Engineer: Our target is a bacterial protein with a 4Fe-4S ferredoxin-type domain, and the binder is a nanobody.

Target sequence: MDRSRRNFCLGAGAATIGAATVAAMPTAAAPGAAPLRRDGDPAHRWAMVVDVGKCVGCQACTVACIMENDVPENSFRTIVSTYEVTEQGKAGSYMLPRLCNHCEDPPCIPVCPTGATFQRRDGIVVVDNTVCVGCAYCVQACPYDARFINHETQTADKCTFCVHRVEAGLLPACVETCVGGARIFGDLNDPDSAVATLVREENPKVLKPEQGTQPRVFYLGLDPRFQGKVDGTPTLWRPSRETHTQAHAEKEHA

Starting nanobody: EVQLVESGGGLVQAGGSLRLSCAASGFVSGPYYIGWYRQAPGKQRVVVASIFDDGTTYYPDSVKGRFTISRDNAKNTVYLQMNSLKPEDTAVYYCAKVSLPSSGVKQHWGQGTQVTVSS

Computed backbone of the complex, before any changes:
Amino acid sequence: MDRSRRNFCLGAGAATIGAATVAAMPTAAAPGAAPLRRDGDPAHRWAMVVDVGKCVGCQACTVACIMENDVPENSFRTIVSTYEVTEQGKAGSYMLPRLCNHCEDPPCIPVCPTGATFQRRDGIVVVDNTVCVGCAYCVQACPYDARFINHETQTADKCTFCVHRVEAGLLPACVETCVGGARIFGDLNDPDSAVATLVREENPKVLKPEQGTQPRVFYLGLDPRFQGKVDGTPTLWRPSRETHTQAHAEKEHA
Amino acid sequence: EVQLVESGGGLVQAGGSLRLSCAASGFVSGPYYIGWYRQAPGKQRVVVASIFDDGTTYYPDSVKGRFTISRDNAKNTVYLQMNSLKPEDTAVYYCAKVSLPSSGVKQHWGQGTQVTVSS
Repeated sequence: MDRSRRNFCLGAGAATIGAATVAAMPTAAAPGAAPLRRDGDPAHRWAMVVDVGKCVGCQACTVACIMENDVPENSFRTIVSTYEVTEQGKAGSYMLPRLCNHCEDPPCIPVCPTGATFQRRDGIVVVDNTVCVGCAYCVQACPYDARFINHETQTADKCTFCVHRVEAGLLPACVETCVGGARIFGDLNDPDSAVATLVREENPKVLKPEQGTQPRVFYLGLDPRFQGKVDGTPTLWRPSRETHTQAHAEKEHA
Repeated sequence: EVQLVESGGGLVQAGGSLRLSCAASGFVSGPYYIGWYRQAPGKQRVVVASIFDDGTTYYPDSVKGRFTISRDNAKNTVYLQMNSLKPEDTAVYYCAKVSLPSSGVKQHWGQGTQVTVSS
């Protein structure tokens, strides 16, 4: 994304404190820069339903998220994990789109020593990177591996449900780009929304329900064999040669 | 068995100073930090200072320059020095120890100590 945005130039105006009413504004008052605890309309409860059966593993959502949110190299707010499974001699692939679950009872919030991680009034969990000290405690506490330390800002980073898009009336980037329609986003407090209907009528599952986090990312078609077992490091799609090289290196250490 | 006991609260005139103490007993495994929090009536508990294992500190803008957190490892005590107190600093102040053992996040809270700043 081009860094020539007009907002970038307005930051210097805070130095002219004695000239105008605008000059008396706090230097931290840059529009939309830091999330506030009072942000969000409490009438909304944003959620996502992921239909695993419609996911083809193309990673378009991963790329769209990187582009929309300026996610740094080798870091991901969302990713599609690929699992190879064998049962009774039959092999297959399992595609699992993963992201922050924006939990109702998130472990990442009480662990945060600065209060940088908090839940908005609409339930979206956010990080104020102006007060985050980069301790990575929230990364350790998240059971979904949905957080990382952004090496460019040295602060915790995660999926925000693209709240900047949502508040502008747009869908999250990962939802908008999904050609298979595997990601459905909406307001659980709207009984006519697709997400509310799916949650009510299809009884979707959540990842690692034993953790008690009360996720607001729900899954349709989650294979019962993997419910509660989807963990570990996500694997990016790689050419088959790269996968072969990794297997060789692992056997060398055995 | 981690126990935290706050002391040093009380009534003070605006512009005055107080020093809060947090005596910690018991051990935790893994990384941890100790923080001071406050809760005014009808409001959520918010952090006002934190001190990490390495001695690094954090303060929100509302208290920065007025409050100082420090630690005396020999006494297992964390202090909050509060200067230039304002009526809006009136609250119950709590200390907490937050740790990340392999079994999950653990929080341990003290009972709280009242600080009242009269105008």

Where do they meet?

Analyst: Every structure and binding outcome here is a computed prediction, not a measurement. Numbering runs sequentially along each chain, without an antibody scheme. The site centres on the target's loop from P110 to G115 and a helix bearing Y137, Q140 and A141.

Engineer: The first round is L100I, in CDR3. The leucine contacts target V111, Y137 and Q140. What happens?

Analyst: Predicted affinity is essentially unchanged, so leucine stays. Isoleucine, similar in size and equally nonpolar, reaches the same partners.

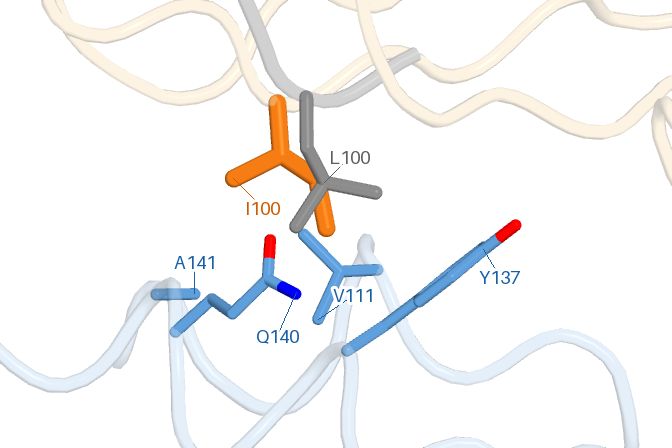
L100I beside target V111, Y137 and Q140, with the old side chain gray, the new one orange and target residues blue. Here and below, any dashes link polar atoms that lie close in one sampled model; a bond that most other predictions lack is treated as absent in the text.

Engineer: What about S50R in CDR2? The serine hydrogen-bonds to the backbone of target P113.

Analyst: It is predicted to impair binding severely. No reliable pose emerges, perhaps because a long, charged arginine cannot fit where serine meets the loop.

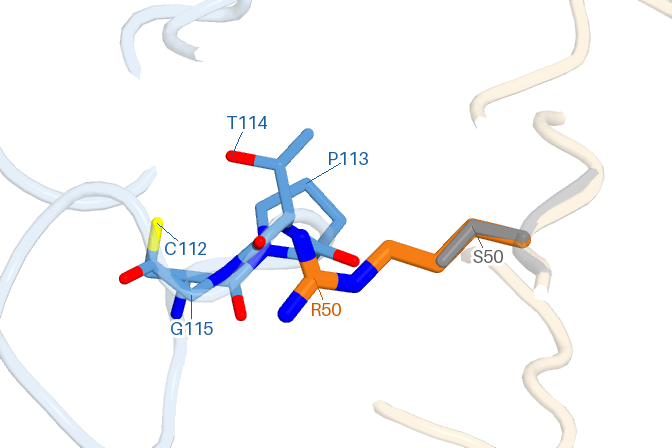
S50R laid onto the earlier pose, near target C112, P113 and T114.

Engineer: And Y33F in CDR1? The tyrosine lies against target V111, C112, P113 and Y137, and hydrogen-bonds to the backbone of the first two.

Analyst: Predicted affinity rises sharply, and this becomes the best design so far. The ring keeps its partners without the hydrogen bonds, while binder F52 moves from target V133 to Y137. Burying a hydroxyl means stripping away its water, and those bonds may not have repaid the cost.

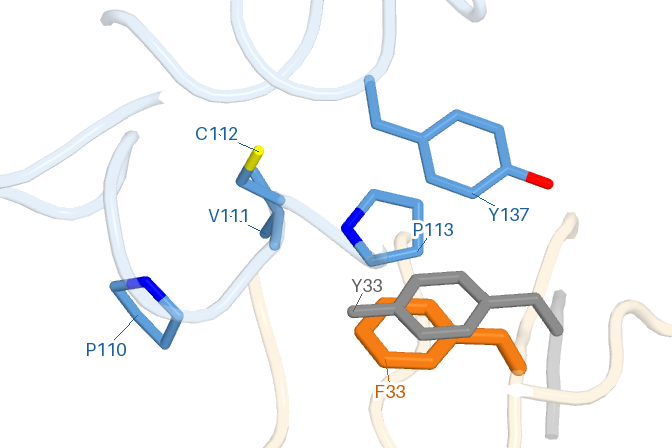
Y33F with target V111, C112, P113 and Y137.

Engineer: With F33 carried forward, what does S99T do? This CDR3 serine has no lasting target contact.

Analyst: It is inferior by the score. Threonine has no lasting contact either, but others rearrange. Binder P31 and F52 lose target Y137, and L100 loses target V111, while binder V105 and Q107 gain target Q140 and V111, respectively. The added methyl may reshape CDR3.

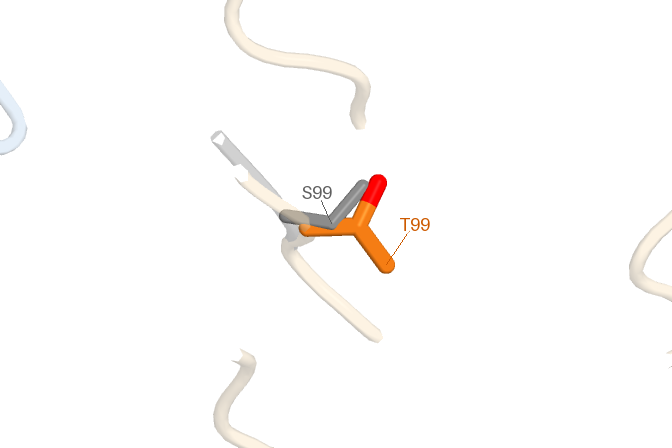
S99T, with the old binder laid onto the new pose and no target residue nearby.

Engineer: How does F33W fare? The phenylalanine touches target V111, C112, P113 and Y137.

Analyst: Predicted affinity falls steeply. Tryptophan keeps those partners and hydrogen-bonds to the backbone of target V111. As with tyrosine, a larger ring with a polar group seems to suit this spot less well.

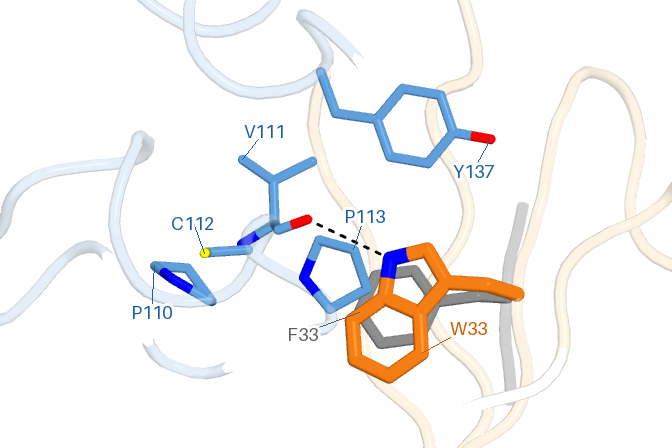
F33W with target V111, C112, P113 and Y137.

Engineer: Next is S50I. Here the serine both rests against target P113 and bonds to its backbone.

Analyst: The mutation is predicted to impair binding. Isoleucine still touches that proline but cannot make the bond, and the pose shifts. Binder Y32 and Y37 gain hydrogen bonds while Y58 and L100 lose theirs. Together with arginine, this suggests a position for something small and polar.

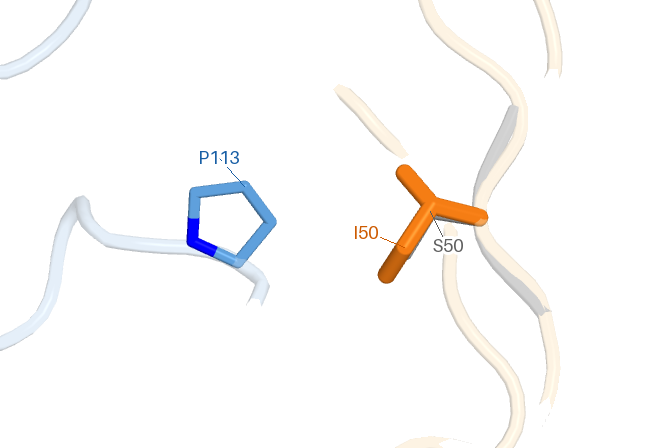
S50I beside target P113, with the old binder laid onto the new pose.

Engineer: What about V98Y in CDR3, where valine contacts target V111?

Analyst: It is far inferior by the score. Tyrosine also reaches target P110 and Y137, but amid other rearrangements, binder Y58 loses its bond to target T114 and P31 leaves target Y137. The bulky ring probably disturbs the surrounding fit.

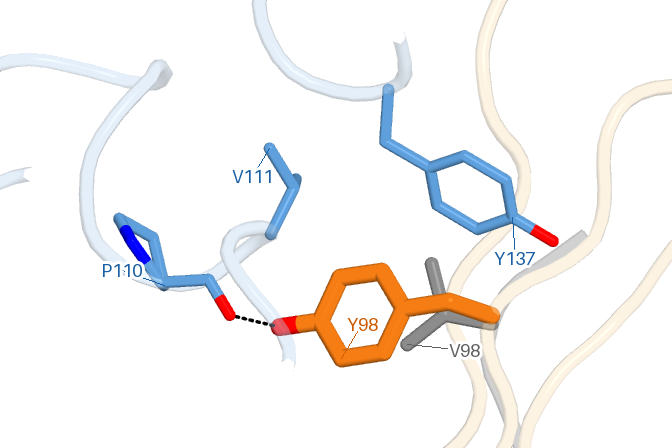
V98Y near target P110, V111 and Y137, with the old binder laid onto the new pose.

Engineer: And L100P? The leucine touches target V111, Y137 and Q140, and its backbone hydrogen-bonds to that glutamine.

Analyst: This is predicted to improve binding, making Y33F+L100P the best design so far. Proline keeps only target Y137, but framework residues Y37 and Q44 gain hydrogen bonds to the target's P110 backbone and Q119, respectively. Binder Y58 trades target V131 and its T114 bond for V133, and binder P31 loosens from target Y137. Proline restricts the backbone, so it may hold CDR3 in a shape that lets the framework engage.

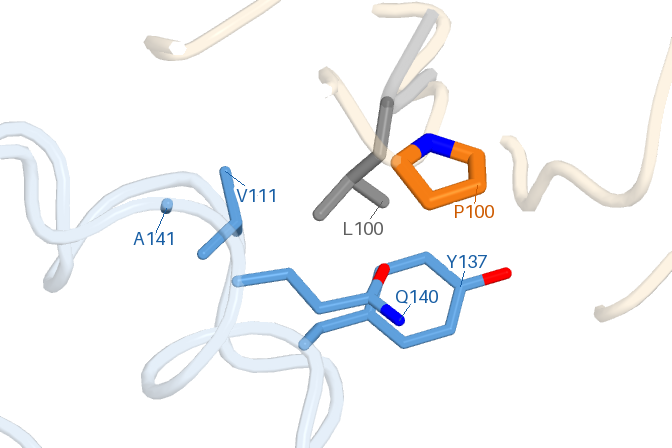
L100P with target V111, Y137 and Q140.

Engineer: Building on both mutations, what does Y32M do? This CDR1 tyrosine only grazes target Y137.

Analyst: Predicted affinity falls a long way. Methionine makes the same faint contact, so the contacts do not explain the loss.

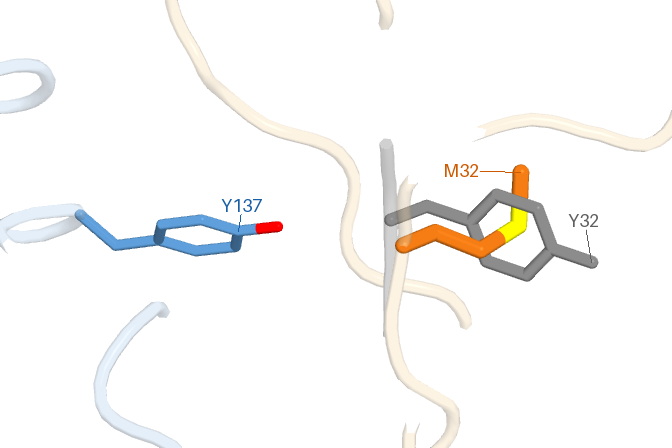
Y32M beside target Y137.

Engineer: Then F33L? The ring now sits against target V111, P113 and Y137.

Analyst: It is predicted to impair binding greatly. Leucine touches target P113 and V133 in a shifted pose, and binder Q44 loses its bond to target Q119. A flat ring may be needed to bridge loop and helix.

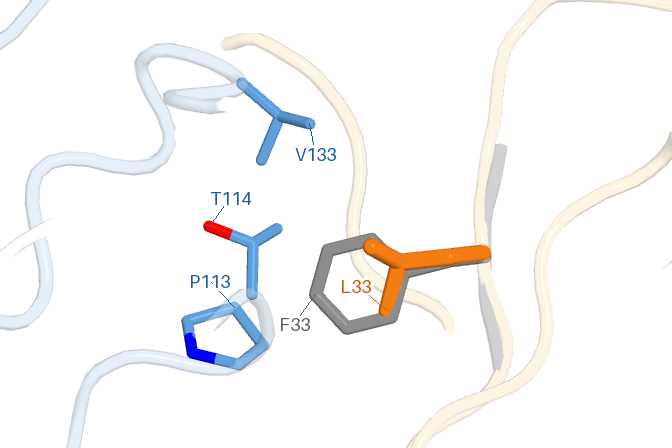
F33L near target P113, T114 and V133, with the old binder laid onto the new pose.

Engineer: And F33I, replacing the same ring with the same partners?

Analyst: By the score, it is much inferior. Isoleucine retains target P113 and Y137 but misses V111, as leucine does. Being hydrophobic is apparently not enough.

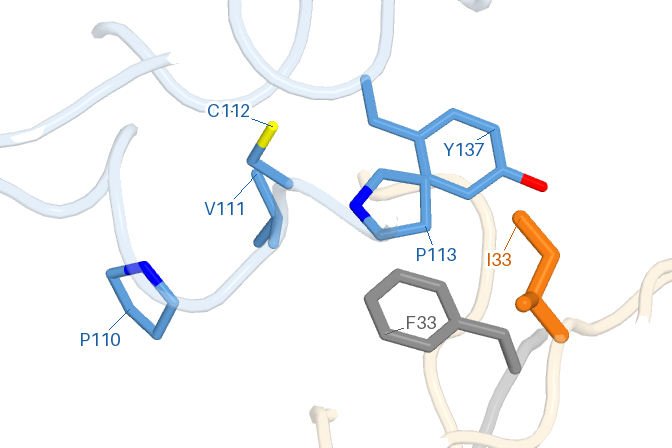
F33I with target V111, P113 and Y137.

Engineer: What about Y32N, at the tyrosine that brushes target Y137?

Analyst: Predicted affinity falls, although asparagine brushes it too. Since neither replacement changes the contacts, the tyrosine might help by supporting the shape of CDR1.

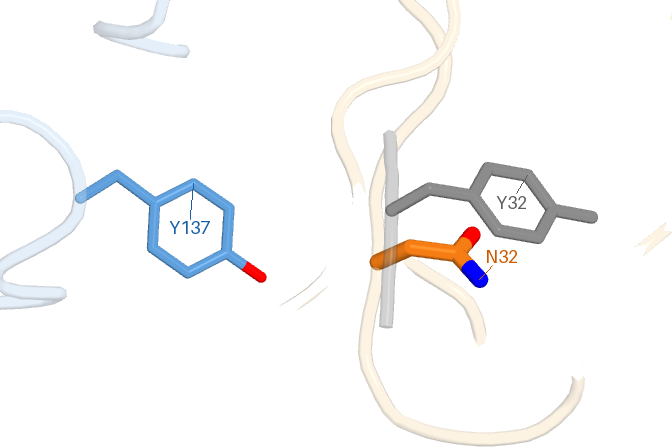
Y32N beside target Y137.

Engineer: How does F33N do, in place of the ring against target V111, P113 and Y137?

Analyst: It is predicted to impair binding heavily, and the binder's placement becomes uncertain. A small polar amide is probably a poor match for this nonpolar patch.

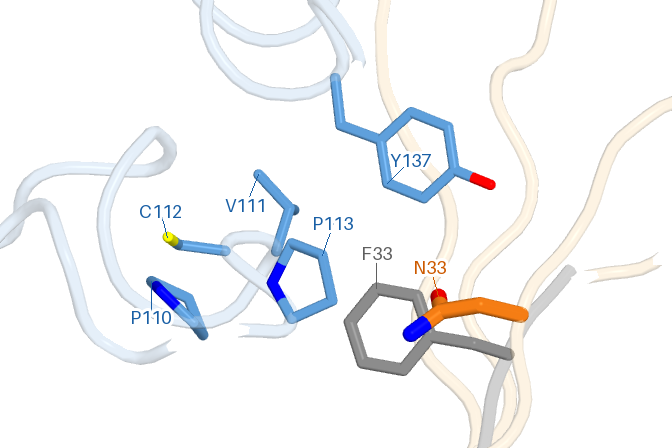
F33N with target V111, P113 and Y137.

Engineer: This round is V105Y in CDR3. The valine leans on target V111.

Analyst: The variant is far inferior by the score. Tyrosine keeps that contact and adds target A141, so no lost contact explains it. Its bulk or hydroxyl may be hard to accommodate.

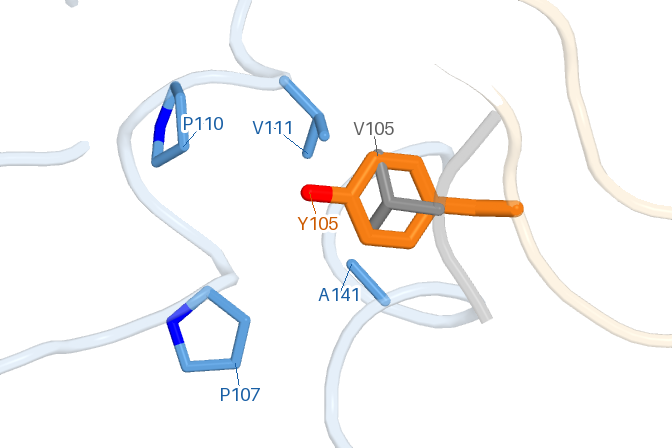
V105Y near target V111 and A141, with the old binder laid onto the new pose.

Engineer: And P31V in CDR1? The proline has just a glancing contact with target Y137.

Analyst: Predicted affinity falls sharply. Valine finds no lasting partner, binder V98 loses target V111, and binder Y58 swaps target V133 for a bond to T114. Proline's rigidity may help position the loop carrying binder F33.

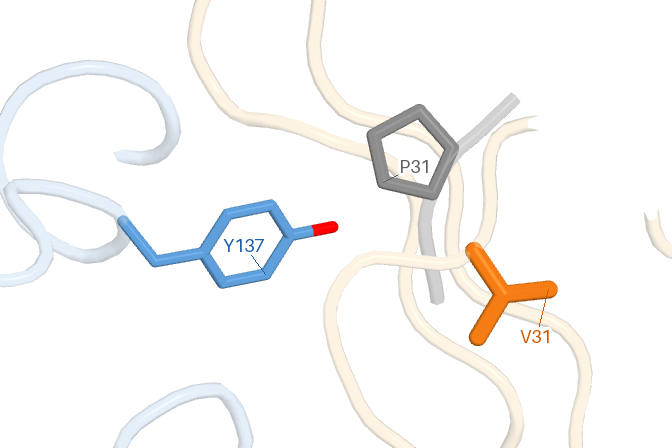
P31V beside target Y137.

Engineer: What about G30D? This CDR1 glycine makes no persistent contact with the target.

Analyst: A large fall in predicted affinity follows. Aspartate makes none either, and although binder Y32 settles against target Y137, the framework bonds from Y37 and Q44 disappear. Glycine may permit a backbone shape that aspartate disfavors.

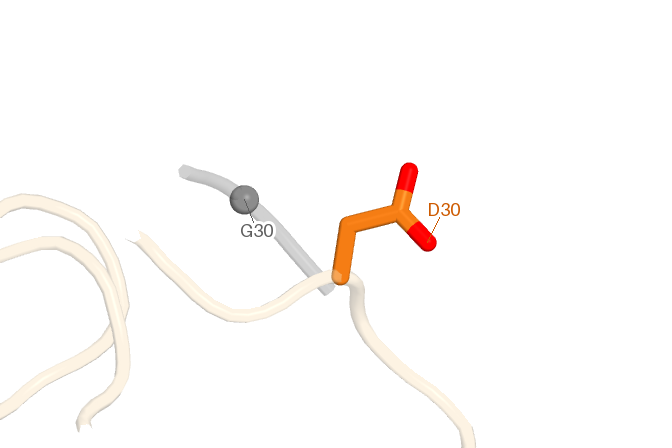
G30D, with the old binder laid onto the new pose and no target residue nearby.

Engineer: And V98I? The valine now touches target V111 and Y137.

Analyst: It is inferior by the score, despite keeping both partners. Given the tyrosine result here, space may be too tight for even one more carbon.

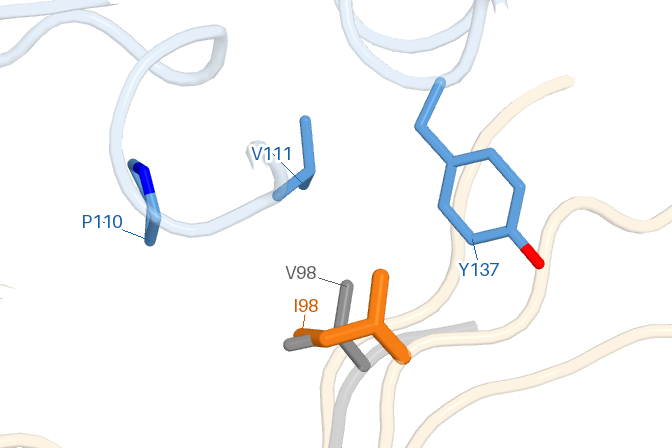
V98I with target P110, V111 and Y137.

Engineer: Which design is best overall?

Analyst: Y33F+L100P, which is far superior to the start by the score and has a confidently predicted interface.

Its sequence: EVQLVESGGGLVQAGGSLRLSCAASGFVSGPYFIGWYRQAPGKQRVVVASIFDDGTTYYPDSVKGRFTISRDNAKNTVYLQMNSLKPEDTAVYYCAKVSPPSSGVKQHWGQGTQVTVSS

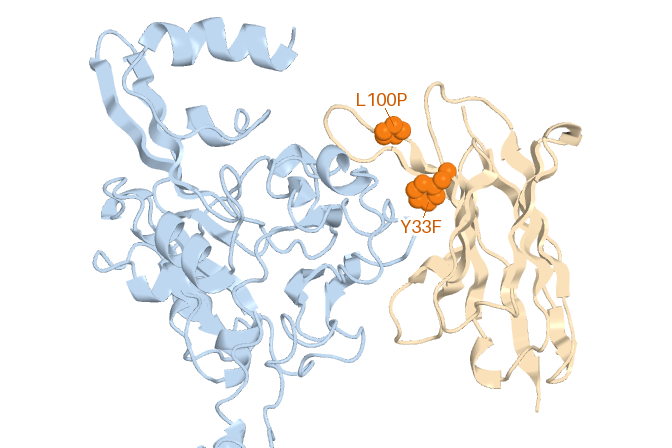
The final complex, with the target pale blue, the binder pale orange and the Y33F+L100P side chains as orange spheres.

Engineer: So what does this target want from a binder?

Analyst: The predictions favor closely fitted nonpolar side chains over target V111, P113 and Y137. Binder F33 spans all three, and its plain aromatic ring beats every alternative tried. Around it, binder F52 covers target P113 and Y137, compact valines at binder positions 98 and 105 meet target V111, and binder P100 rests on target Y137. Binder Y58 extends the surface to target T114 and V133.

They also favor a small polar serine at binder position 50, bonded to the target's P113 backbone. Framework Y37 and Q44 add bonds to the target's P110 backbone and Q119, though neither is mutated directly.

They argue against enlarging binder positions 50, 98 and 105, and against replacing binder G30, P31, Y32 or S99, which may shape the loops despite little direct contact. Extra contacts or hydrogen bonds alone do not ensure higher predicted affinity here.